Engineer: A phenylalanine on one of the target's helices sits among methionines, with charged residues nearby. That is our site on polyribonucleotide nucleotidyltransferase, and the binder is a nanobody, numbered sequentially rather than by an antibody scheme.

Target sequence: MKLKTESIMNIVKTHGKVVLKMDRASGFFQLTITRVKTGYAVGEHPGGRIRRMTESDAYAMIDEMSMFIEKWG

Starting design: QVKLQESGGGLVQPGESLTLSCAVSVRGIRIKLMGWYRQAPGKQREMVASIGRSGFALYLDSVKGRFTVSRDNTKNTVKLQMNSLKPEDTAIYYCNAGSLDDDGKYYYWGQGTQVTVSS

Backbone model:
Amino acid sequence: MKLKTESIMNIVKTHGKVVLKMDRASGFFQLTITRVKTGYAVGEHPGGRIRRMTESDAYAMIDEMSMFIEKWG
Amino acid sequence: QVKLQESGGGLVQPGESLTLSCAVSVRGIRIKLMGWYRQAPGKQREMVASIGRSGFALYLDSVKGRFTVSRDNTKNTVKLQMNSLKPEDTAIYYCNAGSLDDDGKYYYWGQGTQVTVSS
């Protein structure tokens, strides 16, 4: 839903960071989105992988992954 | 409305590779996620890989580095390249597509294709 994506992005723009609690069939994991100098950094927990992306890529990723997103803040 | 057709499963030896493919036929529905789940006898179904239109992909930890998911947004196909297969990868693999609209979340499933890795 576009409102969900906009709400999540507004948090990261306003507070610099948002944590997404994700549900996959075999358990939960988290994505952390942090505003950085040149865009956004997305960190995966567990796994530790960090990916850099533009604002438009972050919007797209959140929208595409929204089916897995259970909670955010 | 949404039809999913898997192909590419089979019997292989440990260390070998397989490519699963899924044709997703859609009309009037925006697919946000495509991917692959698997279910072994006596186990819960688990996400193996999911990929968005942008190419952002998520993987089950045990397959990272061995499996690669990809999608062709023009053909609406999703593929799973499975390298370095192990007996533990034996399962029925299901193609999955997901949409989100005003009415909620919708998941669409293929019929499954068997992958057997015999030791």

Analyst: That phenylalanine is the target's F68, surrounded by the binder's L33, M47, S50 and L58. Every structure and binding effect we discuss comes from computation, not experiment.

Engineer: What would you expect the binder edits K32R/F56D/G98L to do to binding?

Analyst: Probably weaken it, and the model cannot place this mutant reliably. In CDR1, K32 forms a salt bridge with the target's D63, while CDR3's G98 only grazes its M67. F56, in CDR2, nestles among the target's R51, M53, M61 and M65. Putting a charge in that largely oily patch is plausibly costly, though the edits cannot be separated.

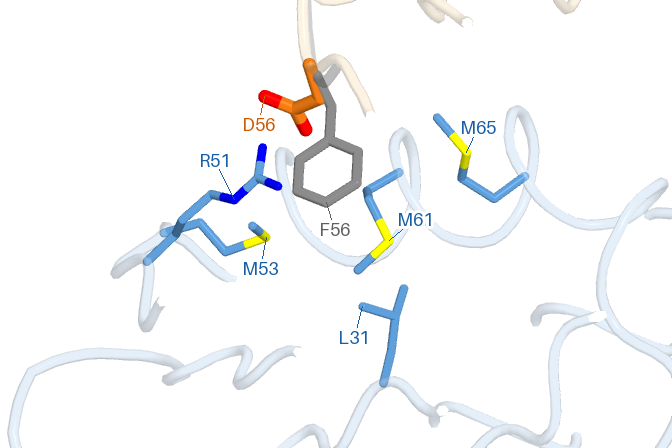
F56D, laid onto the earlier pose, near the target's R51, M53, M61 and M65, with the old side chain gray, the new orange and target residues blue. Here and below, any dashes link polar atoms that lie close in one sampled model; the text counts only contacts that most of the models share.

Engineer: Summarise the consequence of S50F/R53D/Y107I.

Analyst: Reduced predicted binding, again without a trustworthy structure. Originally, S50 touches the target's F68, R53's backbone hydrogen-bonds to its E64, and CDR3's Y107 rests against its M67. Phenylalanine might crowd F68, or aspartate repel E64, but both are guesses.

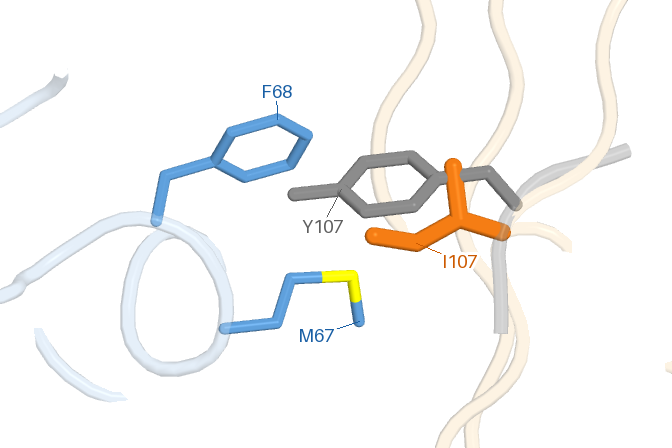
Y107I beside the target's M67 and F68.

Engineer: How does K32R/L58I/S99M alter the interaction?

Analyst: It is predicted to diminish, with the pose uncertain. Besides altering K32's salt bridge and S99, which skims the target's M67, this reshapes CDR2's L58, lodged against the target's F29, E44, M65 and F68. Isoleucine branches nearer the backbone and may fit less well, although K32R is common to this mutant and the first.

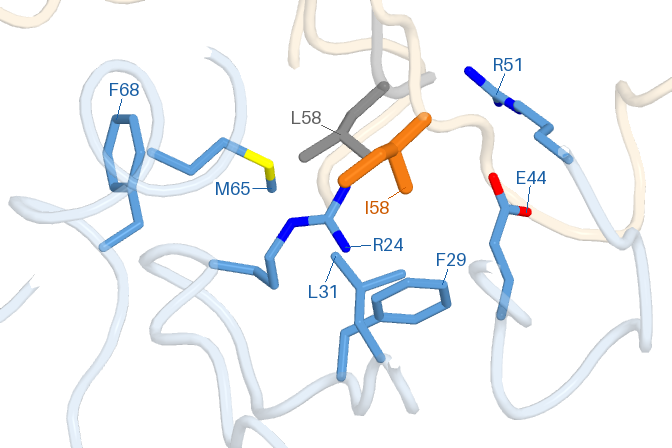
L58I among target residues including F29, E44, M65 and F68.

Engineer: Is L33T/Y107K predicted to strengthen or weaken binding?

Analyst: To weaken it greatly, with no dependable pose. L33, in CDR1, lies against the target's E64, M65, M67 and F68, and Y107 also covers M67. Both replacements bring polarity to a mostly hydrophobic surface, which may explain the loss. The starting design stays.

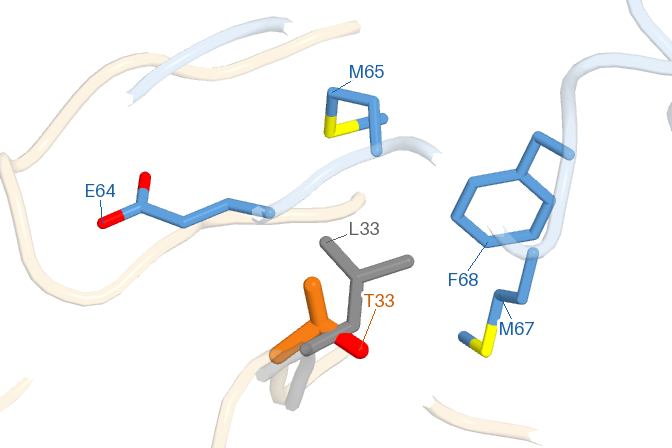
L33T beside the target's E64, M65, M67 and F68.

Engineer: Your verdict on A57D/Y59M: help, hindrance or neither?

Analyst: A large predicted help. In CDR2, A57 offers only a backbone hydrogen bond to the target's R51. Aspartate keeps that and adds salt bridges to the target's R49 and R51, while residue 59 stays marginal. Charge pairing is the likely benefit, even though the binder's K64 now sits near the like-charged R49. Both edits carry forward into the best design so far.

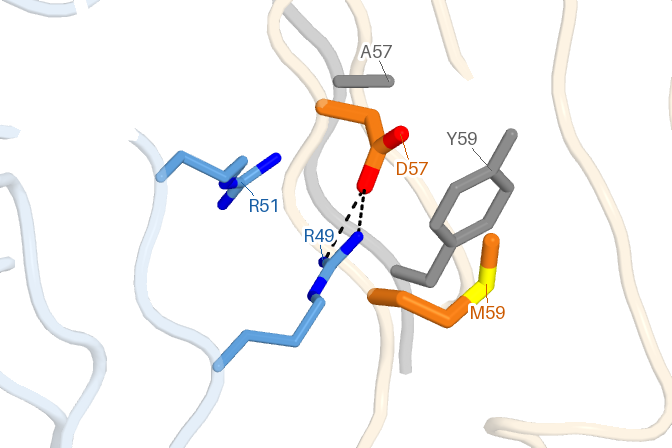
A57D/Y59M with the target's R49 and R51.

Engineer: What should D57G/Y106R do to binding strength?

Analyst: Probably weaken it sharply. Glycine retains the backbone bond to the target's R51 but surrenders the salt bridges, and may loosen the loop. The binder's M47 also leaves the target's F68. Residue 106 only brushes the target's M67 either way, so D57G is the stronger suspect.

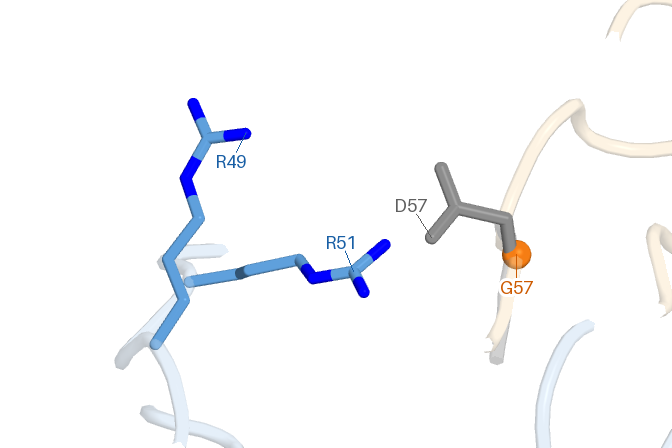
D57G facing the target's R49 and R51.

Engineer: What is the consequence of K105I?

Analyst: Reduced binding, by prediction. This CDR3 lysine lies along the target's M67, hydrogen-bonds to its backbone and forms a salt bridge with the target's E70. Isoleucine keeps only the nonpolar contact, and the binder's M47 slips off F68. The charged tip apparently contributes something a hydrocarbon cannot.

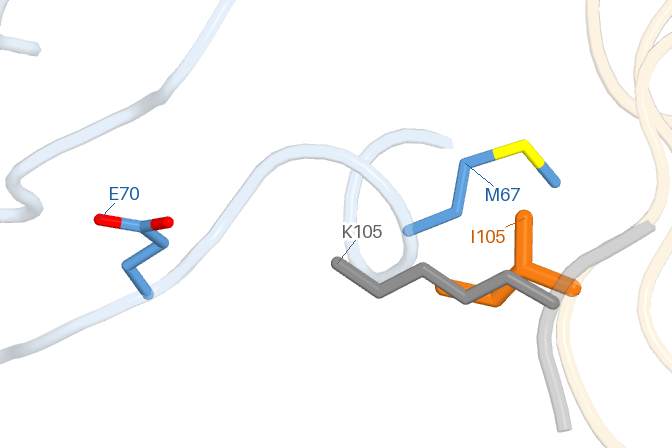
K105I with the target's M67 and E70.

Engineer: How does L33Y/R53L/M59L change the interaction?

Analyst: The modelled interaction is diminished. Y33 keeps the target's M67 and F68 but loses E64 and M65. L53 drops the backbone bond to E64, and L59 makes no lasting contact. The binder's F56 and L58 also lose M65 and F68 respectively, despite a new bond from its K64 to the target's P46 backbone. Perhaps bulky tyrosine unsettles its neighbours.

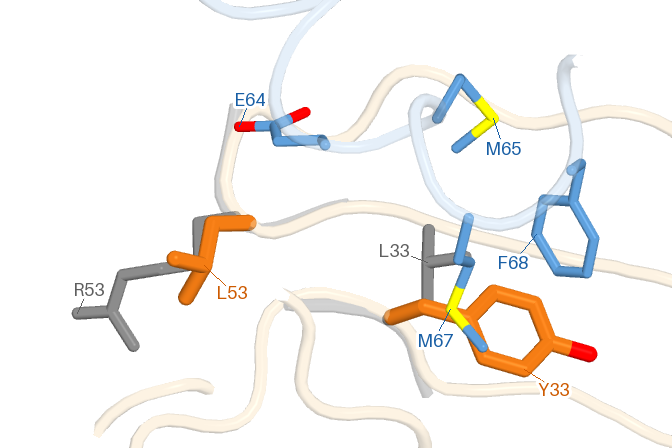
L33Y/R53L near the target's E64, M65, M67 and F68.

Engineer: Does L58F/Y107D strengthen or weaken binding?

Analyst: It is predicted to weaken it. F58 keeps the target's M65 but trades F29 and F68 for L31, which the binder's F56 loses. The ring may be too large for leucine's niche. D107 still touches the target's M67, though a carboxylate suits methionine poorly, so either edit could be responsible.

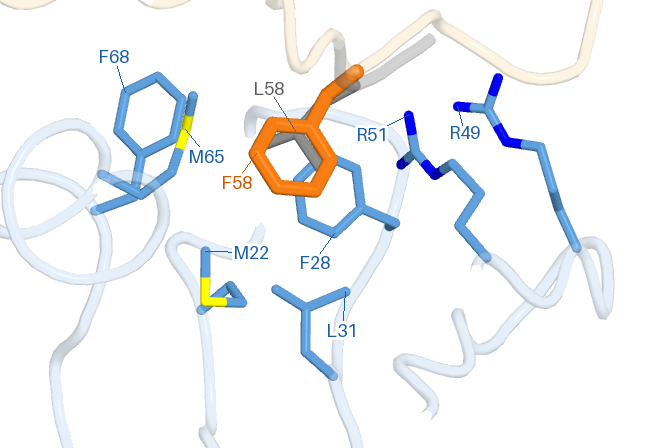
L58F among target residues including L31, M65 and F68.

Engineer: Is R53W a help, a hindrance or neither?

Analyst: Neither, in the prediction. The backbone bond to the target's E64 fades to a glancing contact, and the binder's L33 loses E64 too. Arginine's side chain seems to contribute little here, and tryptophan finds nothing new. The edit is not kept.

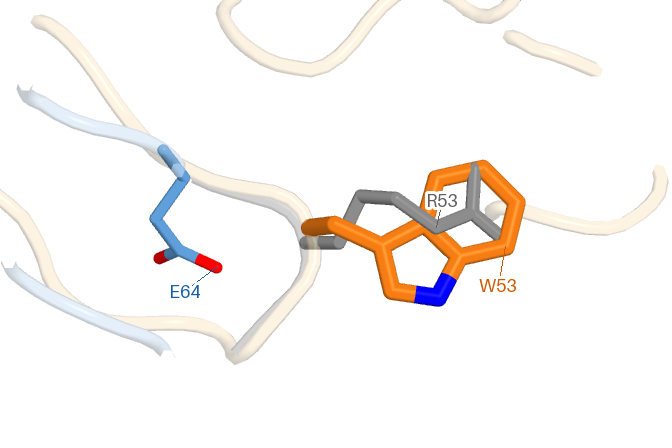
R53W beside the target's E64.

Engineer: What would you expect from L33V?

Analyst: Probably stronger binding. Valine keeps the target's F68 while giving up E64, M65 and M67, and the binder's L100 gains the target's S66. Those contacts do not readily explain the improvement; a smaller hydrophobic residue may let the loops settle better. L33V joins the best design so far.

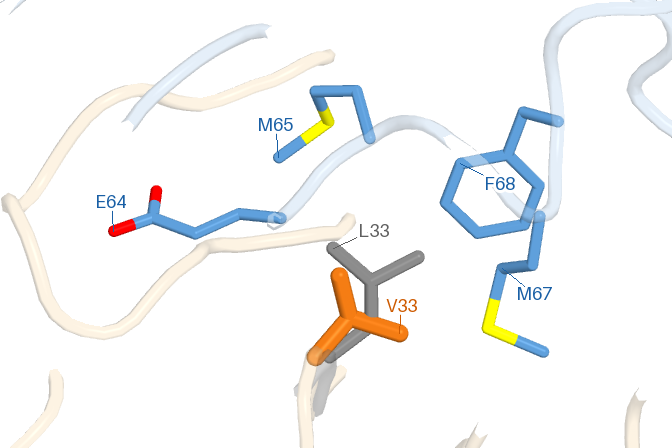
L33V with the target's E64, M65, M67 and F68.

Engineer: Summarise the effect of L58G/Y106F.

Analyst: Greatly reduced predicted binding. Without its side chain, residue 58 abandons the target's F29, M65 and F68. The binder's M47 and S50 lose F68 as well, and contacts drift toward the target's S26, G27 and F28. Residue 106 remains peripheral, which suggests that L58 holds the binder in register.

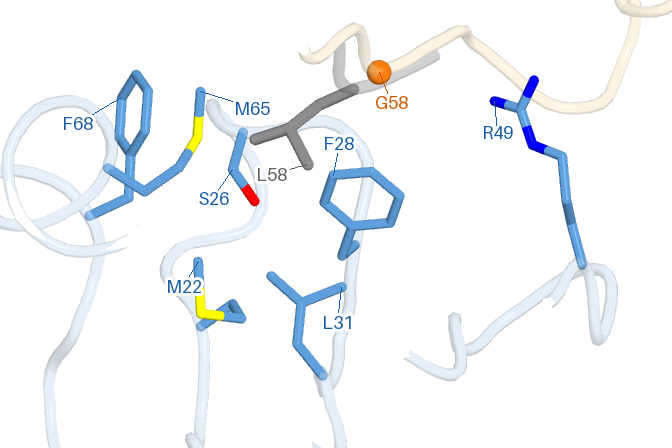
L58G among target residues including S26, F28, M65 and F68.

Engineer: How does G28D/R53W/L100Q alter the interaction?

Analyst: It leaves predicted binding about the same. In CDR3, L100 touches the target's M1 and S66; glutamine instead hydrogen-bonds to S66 and leans on M67. W53 makes a backbone bond to the target's E64, and CDR1's residue 28 has no stable contact before or after. The new bonds bring no net gain, and nothing carries forward.

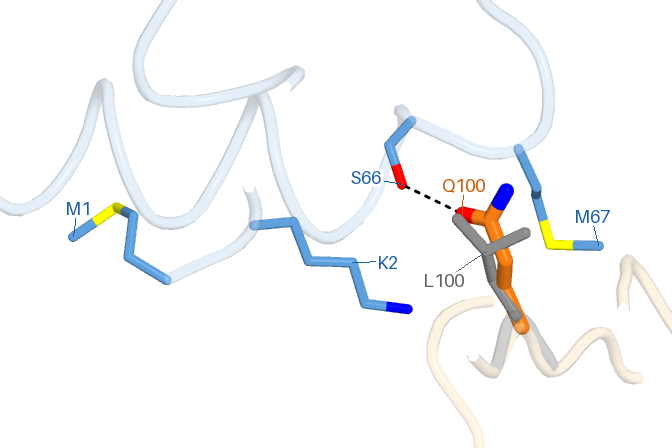
L100Q near the target's M1, K2, S66 and M67.

Engineer: Does D57A strengthen or weaken binding?

Analyst: The prediction is weaker binding. Alanine preserves the backbone bond to the target's R51 but loses the one to R49, along with the salt bridges to both. With residue 59 unchanged, this isolates the aspartate's contribution and supports the charge-pairing explanation.

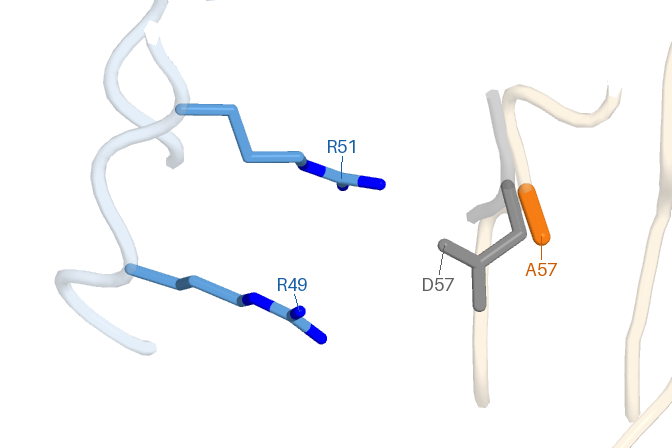
D57A opposite the target's R49 and R51.

Engineer: And your verdict on I31F/R53W?

Analyst: Neither help nor hindrance, as modelled. CDR1's residue 31 forms no persistent contact either way, and residue 53 just skims the target's E64. The binder's M47, L100 and K105 lose contacts with the target's F68, S66 and M67 backbone respectively, without evident cost. Neither edit is adopted here.

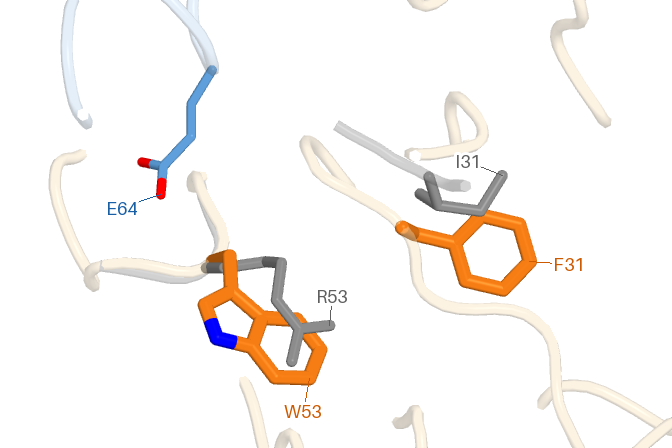
R53W/I31F with the target's E64.

Engineer: What do you expect G28D/I31F/L100Q to do?

Analyst: Probably strengthen binding. Q100 moves from the target's M1 and S66 to its K2, while D28 and F31 make no sustained contact. The binder's K32 and V33 gain the target's M67, and V33 also reaches E64, although K105 loses its bond to M67's backbone. CDR1 may be seated better, but no single edit can take the credit. All three enter the best design so far.

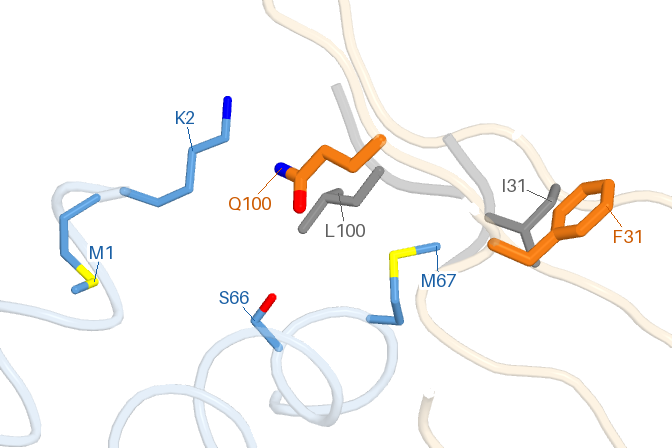
L100Q/I31F with the target's M1, K2, S66 and M67.

Engineer: What is the consequence of D57A/M59Y/Q100L?

Analyst: Much reduced predicted binding. These reversions remove D57's salt bridges to the target's R49 and R51, M59's backbone bond to its R24, and Q100's contact with its K2. The binder's M47 loses its backbone pairing with R24, and CDR1 loses contacts too. The drop is larger than for D57A alone in the earlier design, suggesting that M59 or Q100 also contributes.

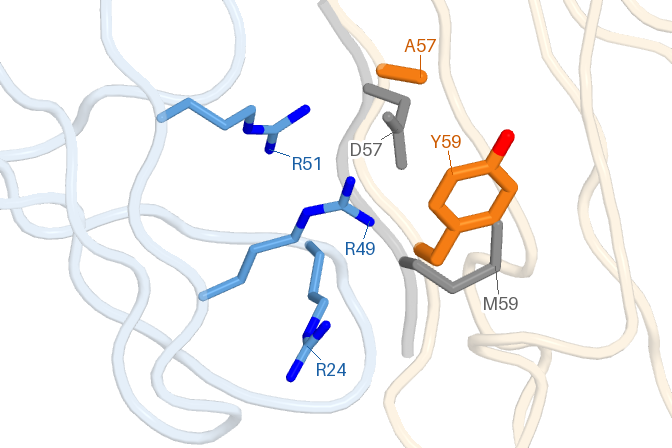
D57A/M59Y near the target's R24, R49 and R51.

Engineer: Which design is best overall?

Analyst: The one carrying G28D/I31F/L33V/A57D/Y59M/L100Q. Its predicted binding is far better than the start's, and its interface is confidently modelled.

Final design: QVKLQESGGGLVQPGESLTLSCAVSVRDIRFKVMGWYRQAPGKQREMVASIGRSGFDLMLDSVKGRFTVSRDNTKNTVKLQMNSLKPEDTAIYYCNAGSQDDDGKYYYWGQGTQVTVSS

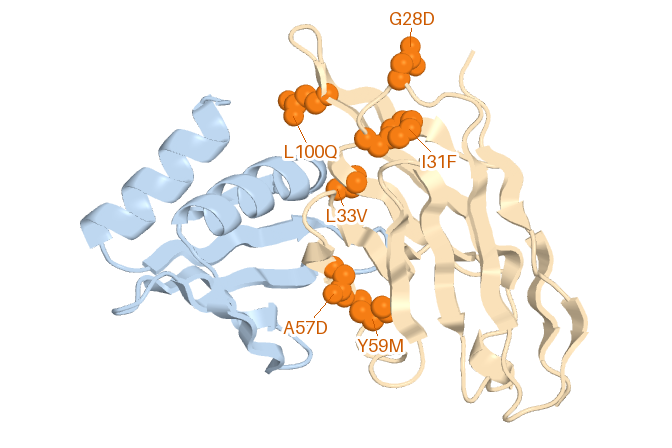
The whole final complex, with the target pale blue, the binder pale orange and side chains that differ from the start as orange spheres.

Engineer: So what does this target want from a binder?

Analyst: The predictions favor a hydrophobic centre edged with matching charges. The binder's F56 sits against the target's L31, V42, M53, M61 and M65, while L58 meets F29, L31, M65 and F68. Keeping that aromatic ring and that leucine looks safest, although both change only alongside other edits. At binder position 33, compact valine is favored over leucine beside the target's F68, and Y107 covers the target's M67.

Around that centre, the predictions favor aspartate at 57 for the target's R49 and R51, and lysine over isoleucine at 105. K32 pairs with the target's D63, S54 bonds to its E64, and the backbones of M47 and M59 engage its R24. Position 53 tolerates tryptophan without benefit, while D28, F31 and Q100 are supported as a group. The predictions argue against removing the charge at 57 or 105 and, more tentatively, against reshaping 58, making 33 bulky or polar, or placing charges at 56 or 107.